# Nanobody variants against Xylella fastidiosa lipoyl synthase

The target is the radical SAM core domain of lipoyl synthase from Xylella fastidiosa.

Target sequence: FSHGTATFMILGEVCTRRCSFCDVAHGRPKPPDPEEPISLARTVAEMGLKYVVVTSVDRDDLRDGGAQHFVDCIAAIRQSAPQTRIEILTPDFRGKGRMDRALDILAACPPDVFNHNVETVPALYPNVRPGADYQWSLTLLKRFKAQHPQVPTKSGIMLGLGETLDQVQATLRDLRAHDVDMVTIGQYLQPTSHHHPVLRYWTPDEYKALEEYGMALGFS

Starting nanobody, numbered sequentially along the chain: QVQLQESGGGLVQAGGSLRLSCKASGITVRKSRMTWYRQAPGKERELVALIILNIILETVDSVKGRFTISRDNVQNTVYLEMNNLKPEDTAVYYCNARRIGSTVQYWGQGTQVTVSS

This is the structural model for those sequences.
Amino acid sequence: FSHGTATFMILGEVCTRRCSFCDVAHGRPKPPDPEEPISLARTVAEMGLKYVVVTSVDRDDLRDGGAQHFVDCIAAIRQSAPQTRIEILTPDFRGKGRMDRALDILAACPPDVFNHNVETVPALYPNVRPGADYQWSLTLLKRFKAQHPQVPTKSGIMLGLGETLDQVQATLRDLRAHDVDMVTIGQYLQPTSHHHPVLRYWTPDEYKALEEYGMALGFS
Amino acid sequence: QVQLQESGGGLVQAGGSLRLSCKASGITVRKSRMTWYRQAPGKERELVALIILNIILETVDSVKGRFTISRDNVQNTVYLEMNNLKPEDTAVYYCNARRIGSTVQYWGQGTQVTVSS
């Protein structure tokens, strides 16, 4: 990995939520480890990465949802690997005052790309993203963009969870209405038989049609 | 005396699953950068998974979404869960350890994984 892109998950192996599509362990996580930002930055520099994605599990146990740990990682990477571009893929920071707190913290050291996945269409949220709110996730993306107009914002959805084409198109329109610059669309693959079933596989032609629809909406 | 012993390899049909183990002695996995590499015949060695502290390297494009690294700090063991295996995953898989703050690397002997179509 001397020239590539890599994705790192921070803040531990344990998620505080129970998403039906996620293969991450659940339970009570430990406090953020202050050695992690430095260790991550050294690893990024040693691998010679040009682009890094930093993500975390949901940390509803933390007052800031992990925002300070993201900032610490960004700052450490910029110190050790100043040429590396940094995307963060954040949780939704749901909870009273948590989005405000998280955005204030991120303003001190914003990433090069801000990513938050809505994951699915709103109708499927109770089954796919329990504990999350569709409009809350859209509001996070819009508020970040308003504070940092020069930073691209990105979201993503998974297909094959029981959504219709009309529902996907409506979600793409909602993302553009919240000033999201980029969207990724991928096929959900079941991690185990105990996870949410794949209800269909979308065809290459269907993915191409969604790409064309997204281009017409103004996604990059 | 640091020793890393890989196990769990073998022959599996495409679409199948395997779990590799790396039992460590003389080094504490919780305080080490633990890495899985693989090397297919005629190919360069490729990093496929890494864990250090509570940081996990999520994906390498070739194995994206199919391989998961984990560890058991009580058993001092690191795992590689390999799902939806493909013939191109056929390789010798190596465990690698490096103490945080050190440049010294330790390697296991490797375990063969063969995926038949």

All structures and binding outcomes described here are computed rather than measured.

## Glu58Val/Thr59Gln

In the nanobody's CDR2, Glu58 forms a backbone hydrogen bond with target Thr7 and rests against Thr7 and Met9, while Thr59 only grazes Thr7. Glu58Val/Thr59Gln is predicted to diminish binding greatly, and the starting design is retained. No reliable binding arrangement emerges; the short, branched valine may cover this target strand poorly.

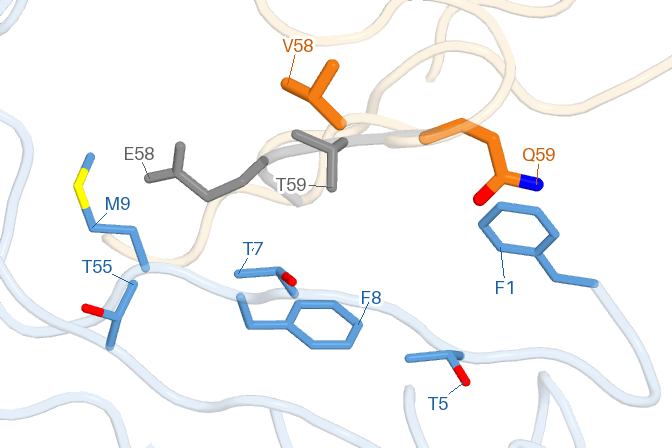
Glu58Val/Thr59Gln overlaid on the earlier pose, with old side chains gray, new ones orange and target residues, including Thr7 and Met9, blue. Throughout, dashed lines are the polar contacts of just the one model drawn; the text counts only contacts that most of the models share.

## Leu53Gly/Ile56Thr/Ile100Phe

In CDR2, Leu53 lies against target Glu35 and Glu36, and Ile56 pairs its backbone with target Met9. Ile100 in CDR3 brushes target Ser39. Leu53Gly/Ile56Thr/Ile100Phe comes out far ahead in the prediction and becomes the best design so far, on which further edits are made.

Phe100 packs against target Glu35 and Ser39, Gly53 scarcely reaches Glu36, and Thr56 keeps the backbone bond. Elsewhere, binder Lys31 gains a salt bridge to target Asp33, and binder Ile52 and Ile55 reach target Leu40 and Ile10, respectively. Binder Arg30 no longer sits near the like charge of target Lys30, although binder Asn54 loses a hydrogen bond to Glu36. Glycine may let CDR2 settle closer while the aromatic ring covers the helix, but the individual contributions cannot be separated.

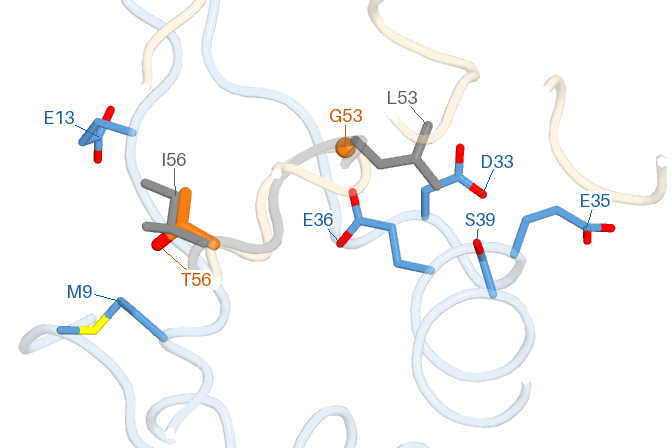
Ile56Thr and Leu53Gly with target Met9, Glu35 and Glu36.

## Arg33Asp/Asn54Tyr/Gly101Tyr

Arg33 in CDR1 forms a salt bridge with target Glu46 and a hydrogen bond to Thr43. Binder Asn54 makes backbone hydrogen bonds with target Gly12 and Glu36, and binder Gly101 grazes target Arg42. The predicted effect of Arg33Asp/Asn54Tyr/Gly101Tyr is strongly negative, with no dependable model of the complex. Aspartate probably repels Glu46, and the tyrosines may add crowding.

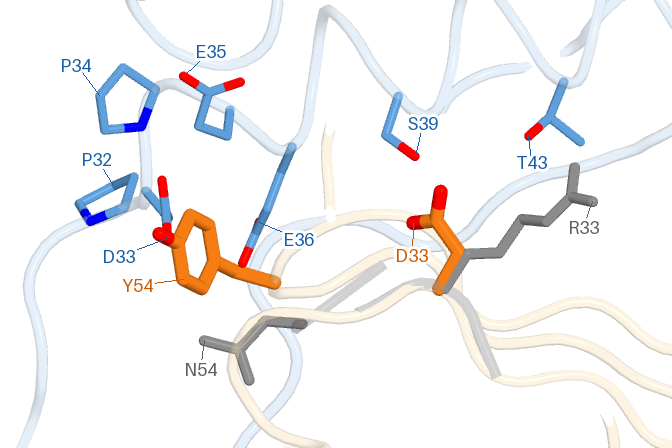
Asn54Tyr and Arg33Asp overlaid on the earlier pose, near target Glu36 and Thr43.

## Ile52Asn/Asn54Thr/Phe100Arg

Binder Ile52 contacts Ser39 and Leu40 of the target helix, Phe100 covers target Glu35 and Ser39, and Asn54 pairs with target Gly12. The variant is expected to be a much weaker binder. Its placement is uncertain, but polar replacements at 52 and 100 plausibly sacrifice packing, even with acidic target residues close to the arginine.

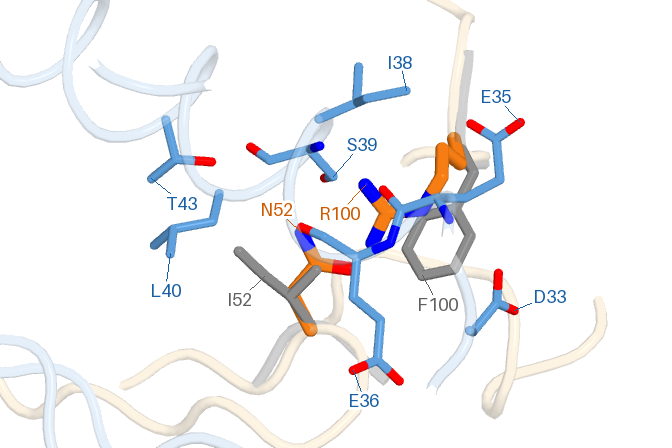
Phe100Arg and Ile52Asn on the earlier pose, beside target Glu35, Ser39 and Leu40.

## Ile52Val/Asn54Asp/Thr56Ile

These edits fall in CDR2, where Ile52 meets target Ser39 and Leu40, and Asn54 and Thr56 bond to the backbones of target Gly12 and Met9. The variant is predicted to bind far more weakly and has no well-defined pose. Isoleucine at 56 is compatible with the starting interface, so suspicion falls more on the shorter valine or on an aspartate close to target Glu36.

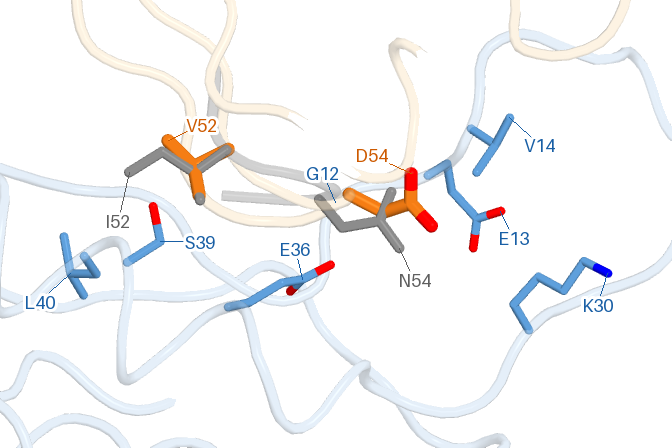
Asn54Asp and Ile52Val on the earlier pose, with target Gly12, Glu36 and Leu40.

## Ile52Val/Gly53Leu

This pair shortens binder Ile52, which touches target Ser39 and Leu40, and restores leucine in place of Gly53, which skims target Glu36. It comes out far behind in the prediction, without a trustworthy pose. The leucine may undo a closer fit allowed by glycine, while valine offers less surface to the helix.

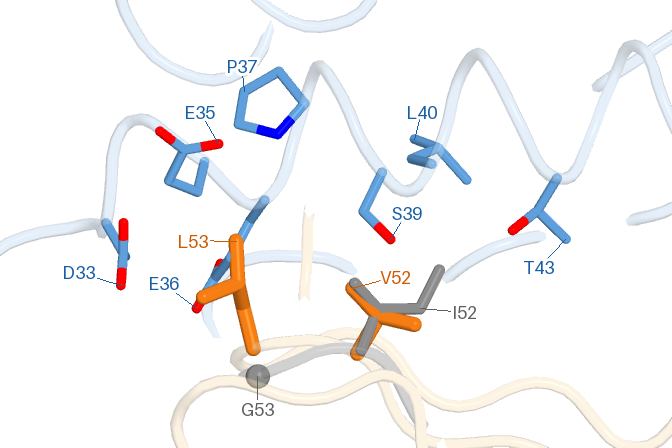
Ile52Val/Gly53Leu superimposed on the earlier pose, alongside target Glu36, Ser39 and Leu40.

## Ile55Pro/Glu58Leu/Phe100Lys

Ile55 in CDR2 nestles among target Phe8, Ile10, Glu36 and Leu40. Binder Glu58 pairs with target Thr7, and Phe100 covers target Glu35 and Ser39. Together, the edits are predicted to diminish binding sharply.

The nanobody adopts a different pose: Pro55 touches target Glu13, Leu58 lies on target Ala6 and Phe8, and Lys100 has no lasting contact. Proline restricts the backbone and lacks an amide hydrogen, so it may disrupt the strand pairing, though the other edits could also contribute.

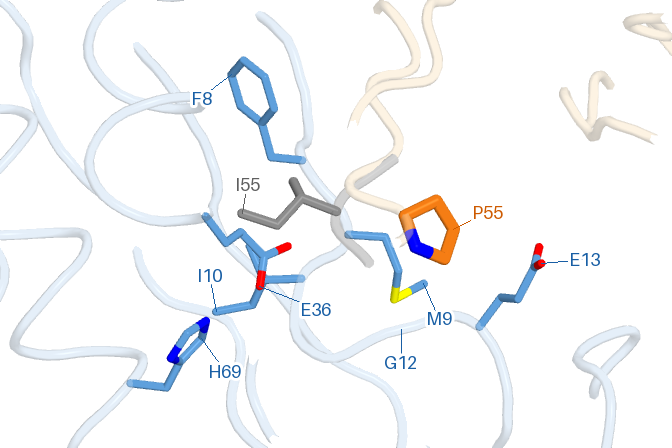
Ile55Pro with target Phe8, Ile10, Glu13 and Glu36.

## Asn54His/Thr56Ile/Phe100Lys

Binder Asn54 and Thr56 hold the target backbone at Gly12 and Met9, while binder Phe100 rests on the helix. The prediction puts Asn54His/Thr56Ile/Phe100Lys far behind the best design so far. New contacts cannot be assigned, but histidine may be too bulky beside Gly12, and lysine lacks the flat packing face of phenylalanine.

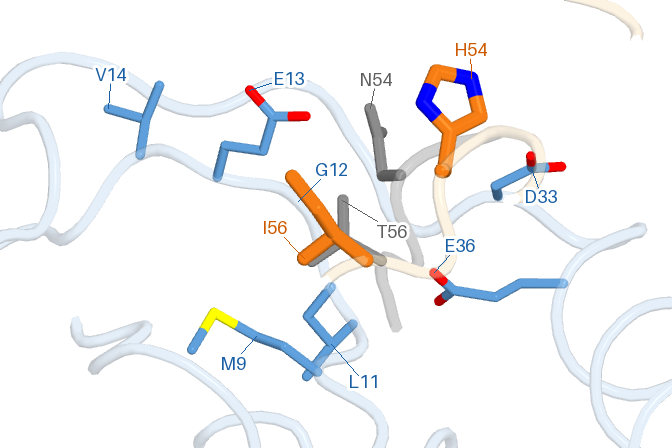
Asn54His and Thr56Ile with target Met9, Gly12 and Glu36.

## Thr56Leu/Ser102Leu

Leucine replaces both binder Thr56, which pairs with target Met9, and Ser102 in CDR3, which makes a backbone hydrogen bond to target Arg42. Much weaker binding is predicted, and the complex is poorly defined. The earlier contacts do not readily explain this, since leucine can also form backbone bonds.

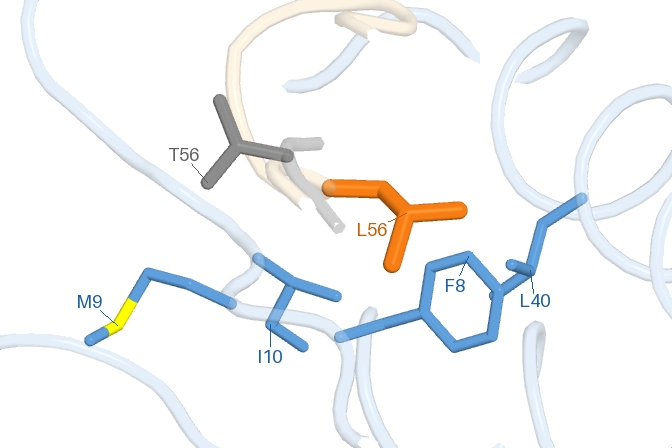
Thr56Leu on the earlier pose, next to target Phe8, Met9 and Ile10.

## Ile52Tyr/Leu57Trp/Phe100Asn

Binder Ile52 and Phe100 meet the target helix around Ser39, and Leu57 in CDR2 leans on target Phe8. This combination has a large negative predicted effect and yields no reliable pose. Tyrosine and tryptophan may overfill spaces suited to aliphatic side chains, while asparagine removes the ring at 100.

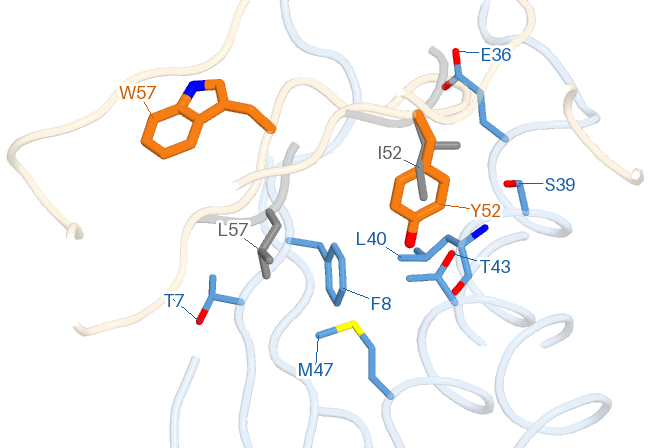
Ile52Tyr and Leu57Trp overlaid on the earlier pose, with target Phe8, Ser39 and Leu40.

## Arg33Ala/Ile52Val

Both edits trim binder side chains facing the helix: Arg33 bonds to target Thr43 and Glu46, and Ile52 contacts Ser39 and Leu40. A far weaker binder is expected, with no settled orientation. Alanine cannot form the salt bridge, which likely matters, although valine may share the responsibility.

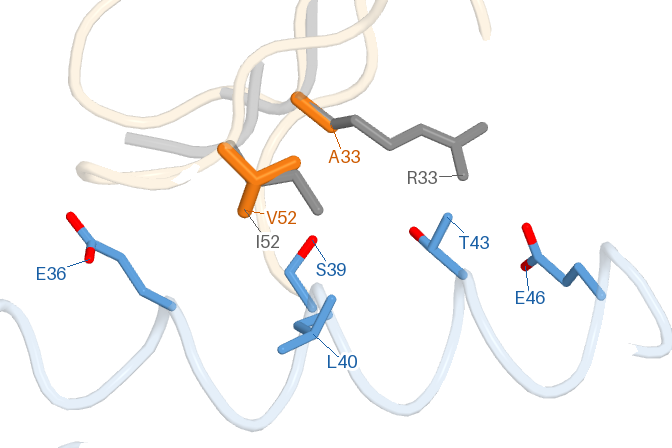
Arg33Ala/Ile52Val on the earlier pose, near target Leu40, Thr43 and Glu46.

## Ile55Leu/Phe100Tyr/Gly101His

Binder Ile55 occupies the hydrophobic patch formed by target Phe8, Ile10 and Leu40. In CDR3, Phe100 covers target Glu35 and Ser39, and Gly101 lightly touches Arg42. The variant is predicted to bind much more weakly and cannot be placed with confidence. The leucine and tyrosine edits are chemically mild, so either exact shape matters or the loop needs glycine's flexibility at 101.

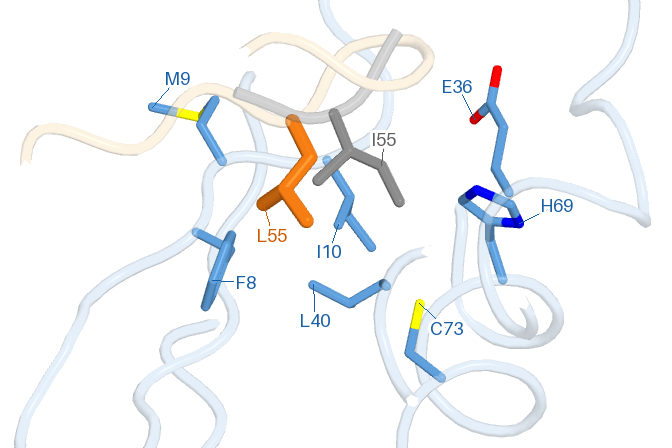
Ile55Leu on the earlier pose, among target Phe8, Ile10 and Leu40.

## Ile52Tyr/Thr56Leu/Glu58Tyr

In CDR2, Ile52 touches target Ser39 and Leu40, while Thr56 and Glu58 pair with target Met9 and Thr7. The predicted effect of the replacements is heavily negative. No clear pose results, perhaps because the added bulk keeps CDR2 from meeting the strand and helix together.

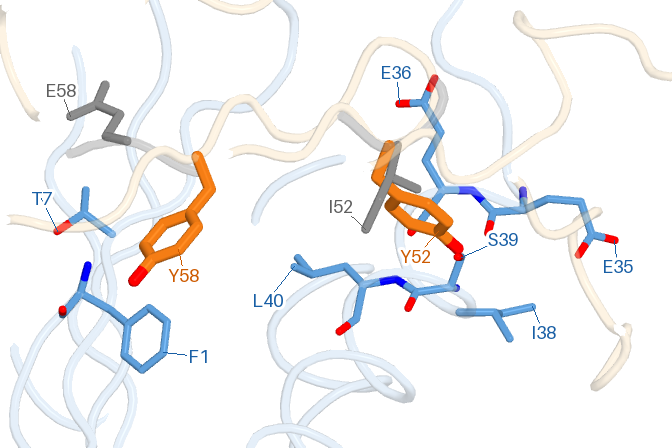
Ile52Tyr and Glu58Tyr superimposed on the earlier pose, with target Thr7, Ser39 and Leu40.

## Glu58Gln/Gln105Asp

Binder Glu58 lies against target Thr7 and bonds to its backbone, whereas Gln105 in CDR3 has no persistent target contact. Glu58Gln/Gln105Asp is predicted to boost binding, and both edits are carried forward in the new best design so far.

Gln58 keeps the Thr7 contacts and extends its packing to target Phe8 and Met9. Binder Thr59 gains a hydrogen bond to the Thr7 backbone, while binder Val60 loses contact with target Phe1. A neutral amide of similar length may suit this partly nonpolar strand better than a carboxylate. Asp105 makes no stable contact, but its contribution cannot be excluded.

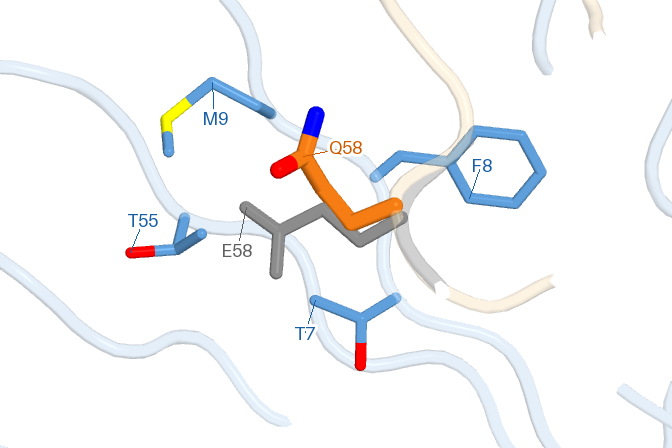
Glu58Gln with target Thr7, Phe8 and Met9.

## Arg33His/Ile55Phe/Ser102Tyr

Binder Arg33 bonds to target Thr43 and Glu46, Ile55 fills the hydrophobic patch, and Ser102 now has no consistent target contact. The variant comes out far behind in the prediction and lacks a dependable pose. Histidine, short and mostly neutral, probably loses the salt bridge, and phenylalanine may be too large for the patch.

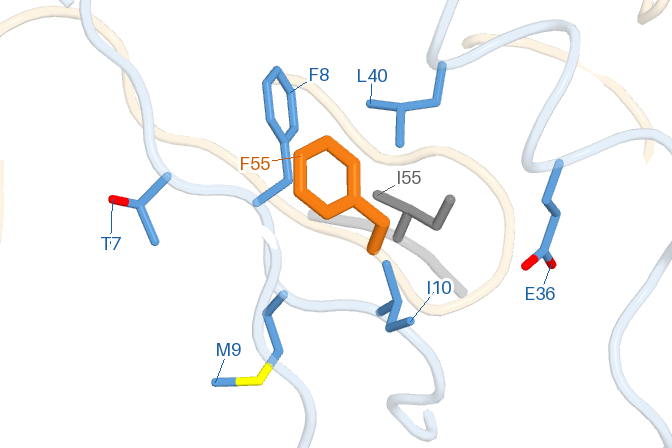
Ile55Phe overlaid on the earlier pose, beside target Phe8, Ile10 and Leu40.

## Ile55Gln/Thr103Gln

Binder Ile55 contacts target Phe8, Ile10, Glu36 and Leu40, while Thr103 in CDR3 has no regular partner on the target. Glutamine at both positions is predicted to diminish binding severely. The pose is unresolved, and the likelier cause is a polar amide placed against hydrophobic side chains.

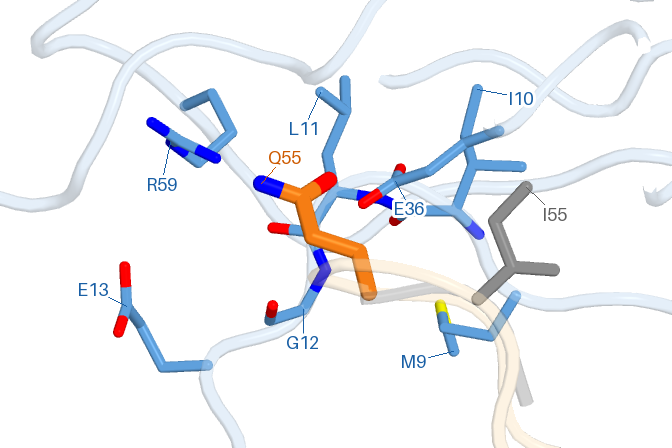
Ile55Gln on the earlier pose, with target Met9, Ile10 and Glu36.

## Leu50Ile/Ile51Ser/Ile55Ala

In CDR2, Leu50 grazes target Phe8 and Thr43, Ile51 rests on target Val14, and Ile55 sits in the hydrophobic patch. Leu50Ile/Ile51Ser/Ile55Ala is expected to be a much weaker binder. No convincing complex forms in the model, plausibly because serine and alanine remove much of the loop's nonpolar surface.

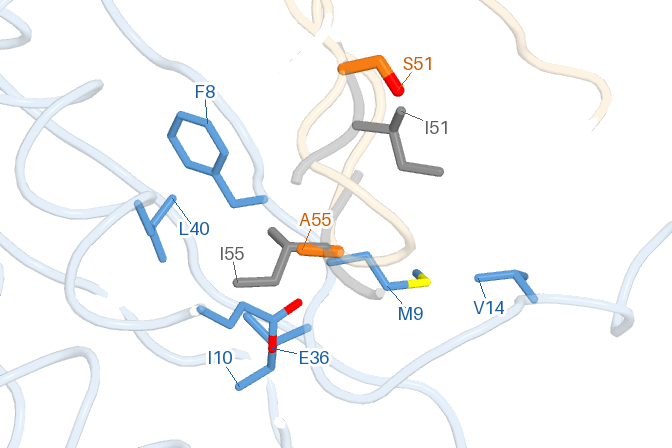
Ile55Ala and Ile51Ser with target Phe8, Ile10, Val14 and Leu40.

## Leu53Gly/Ile56Thr/Glu58Gln/Ile100Phe/Gln105Asp

The best design overall combines Leu53Gly/Ile56Thr/Ile100Phe with Glu58Gln/Gln105Asp. It is predicted to bind much more tightly than the starting nanobody, with a confidently modelled interface.

Final sequence: QVQLQESGGGLVQAGGSLRLSCKASGITVRKSRMTWYRQAPGKERELVALIIGNITLQTVDSVKGRFTISRDNVQNTVYLEMNNLKPEDTAVYYCNARRFGSTVDYWGQGTQVTVSS

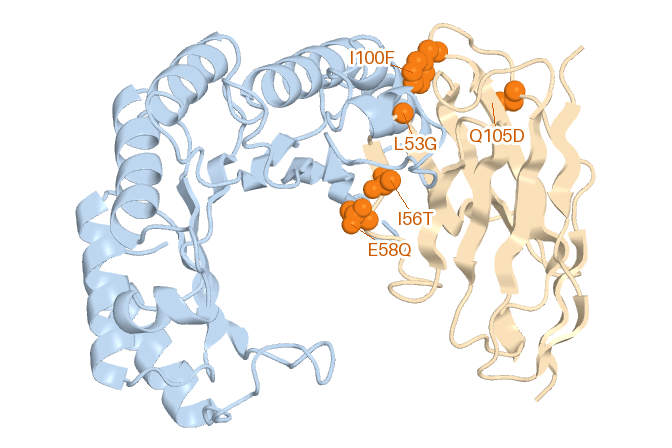
The whole final complex, with the target pale blue, the binder pale orange and side chains that differ from the start as orange spheres.

The predictions favor a CDR2 that runs along the target's strand and adjoining loop, with binder positions 54, 56 and 58 bonding to the backbones of target Gly12, Met9 and Thr7. The preferred combination there is asparagine, threonine and neutral glutamine, with glycine at 53. Aliphatic side chains supply the central packing: binder Ile55 against target Phe8, Ile10 and Leu40, Ile52 against Ser39 and Leu40, Leu57 against Phe8, and Ile51 against Val14.

Around the acidic helix, the predictions favor phenylalanine at binder position 100 together with positive charges: binder Lys31 for target Asp33, and binder Arg33 and Arg98 for target Glu46. They disfavor variants that remove the charge of Arg33, replace Asn54 or Phe100, reshape Ile52 or Ile55, or put a hydrophobic residue at 58. Because every variant carries several edits, these preferences are firmer for the combinations than for any single position.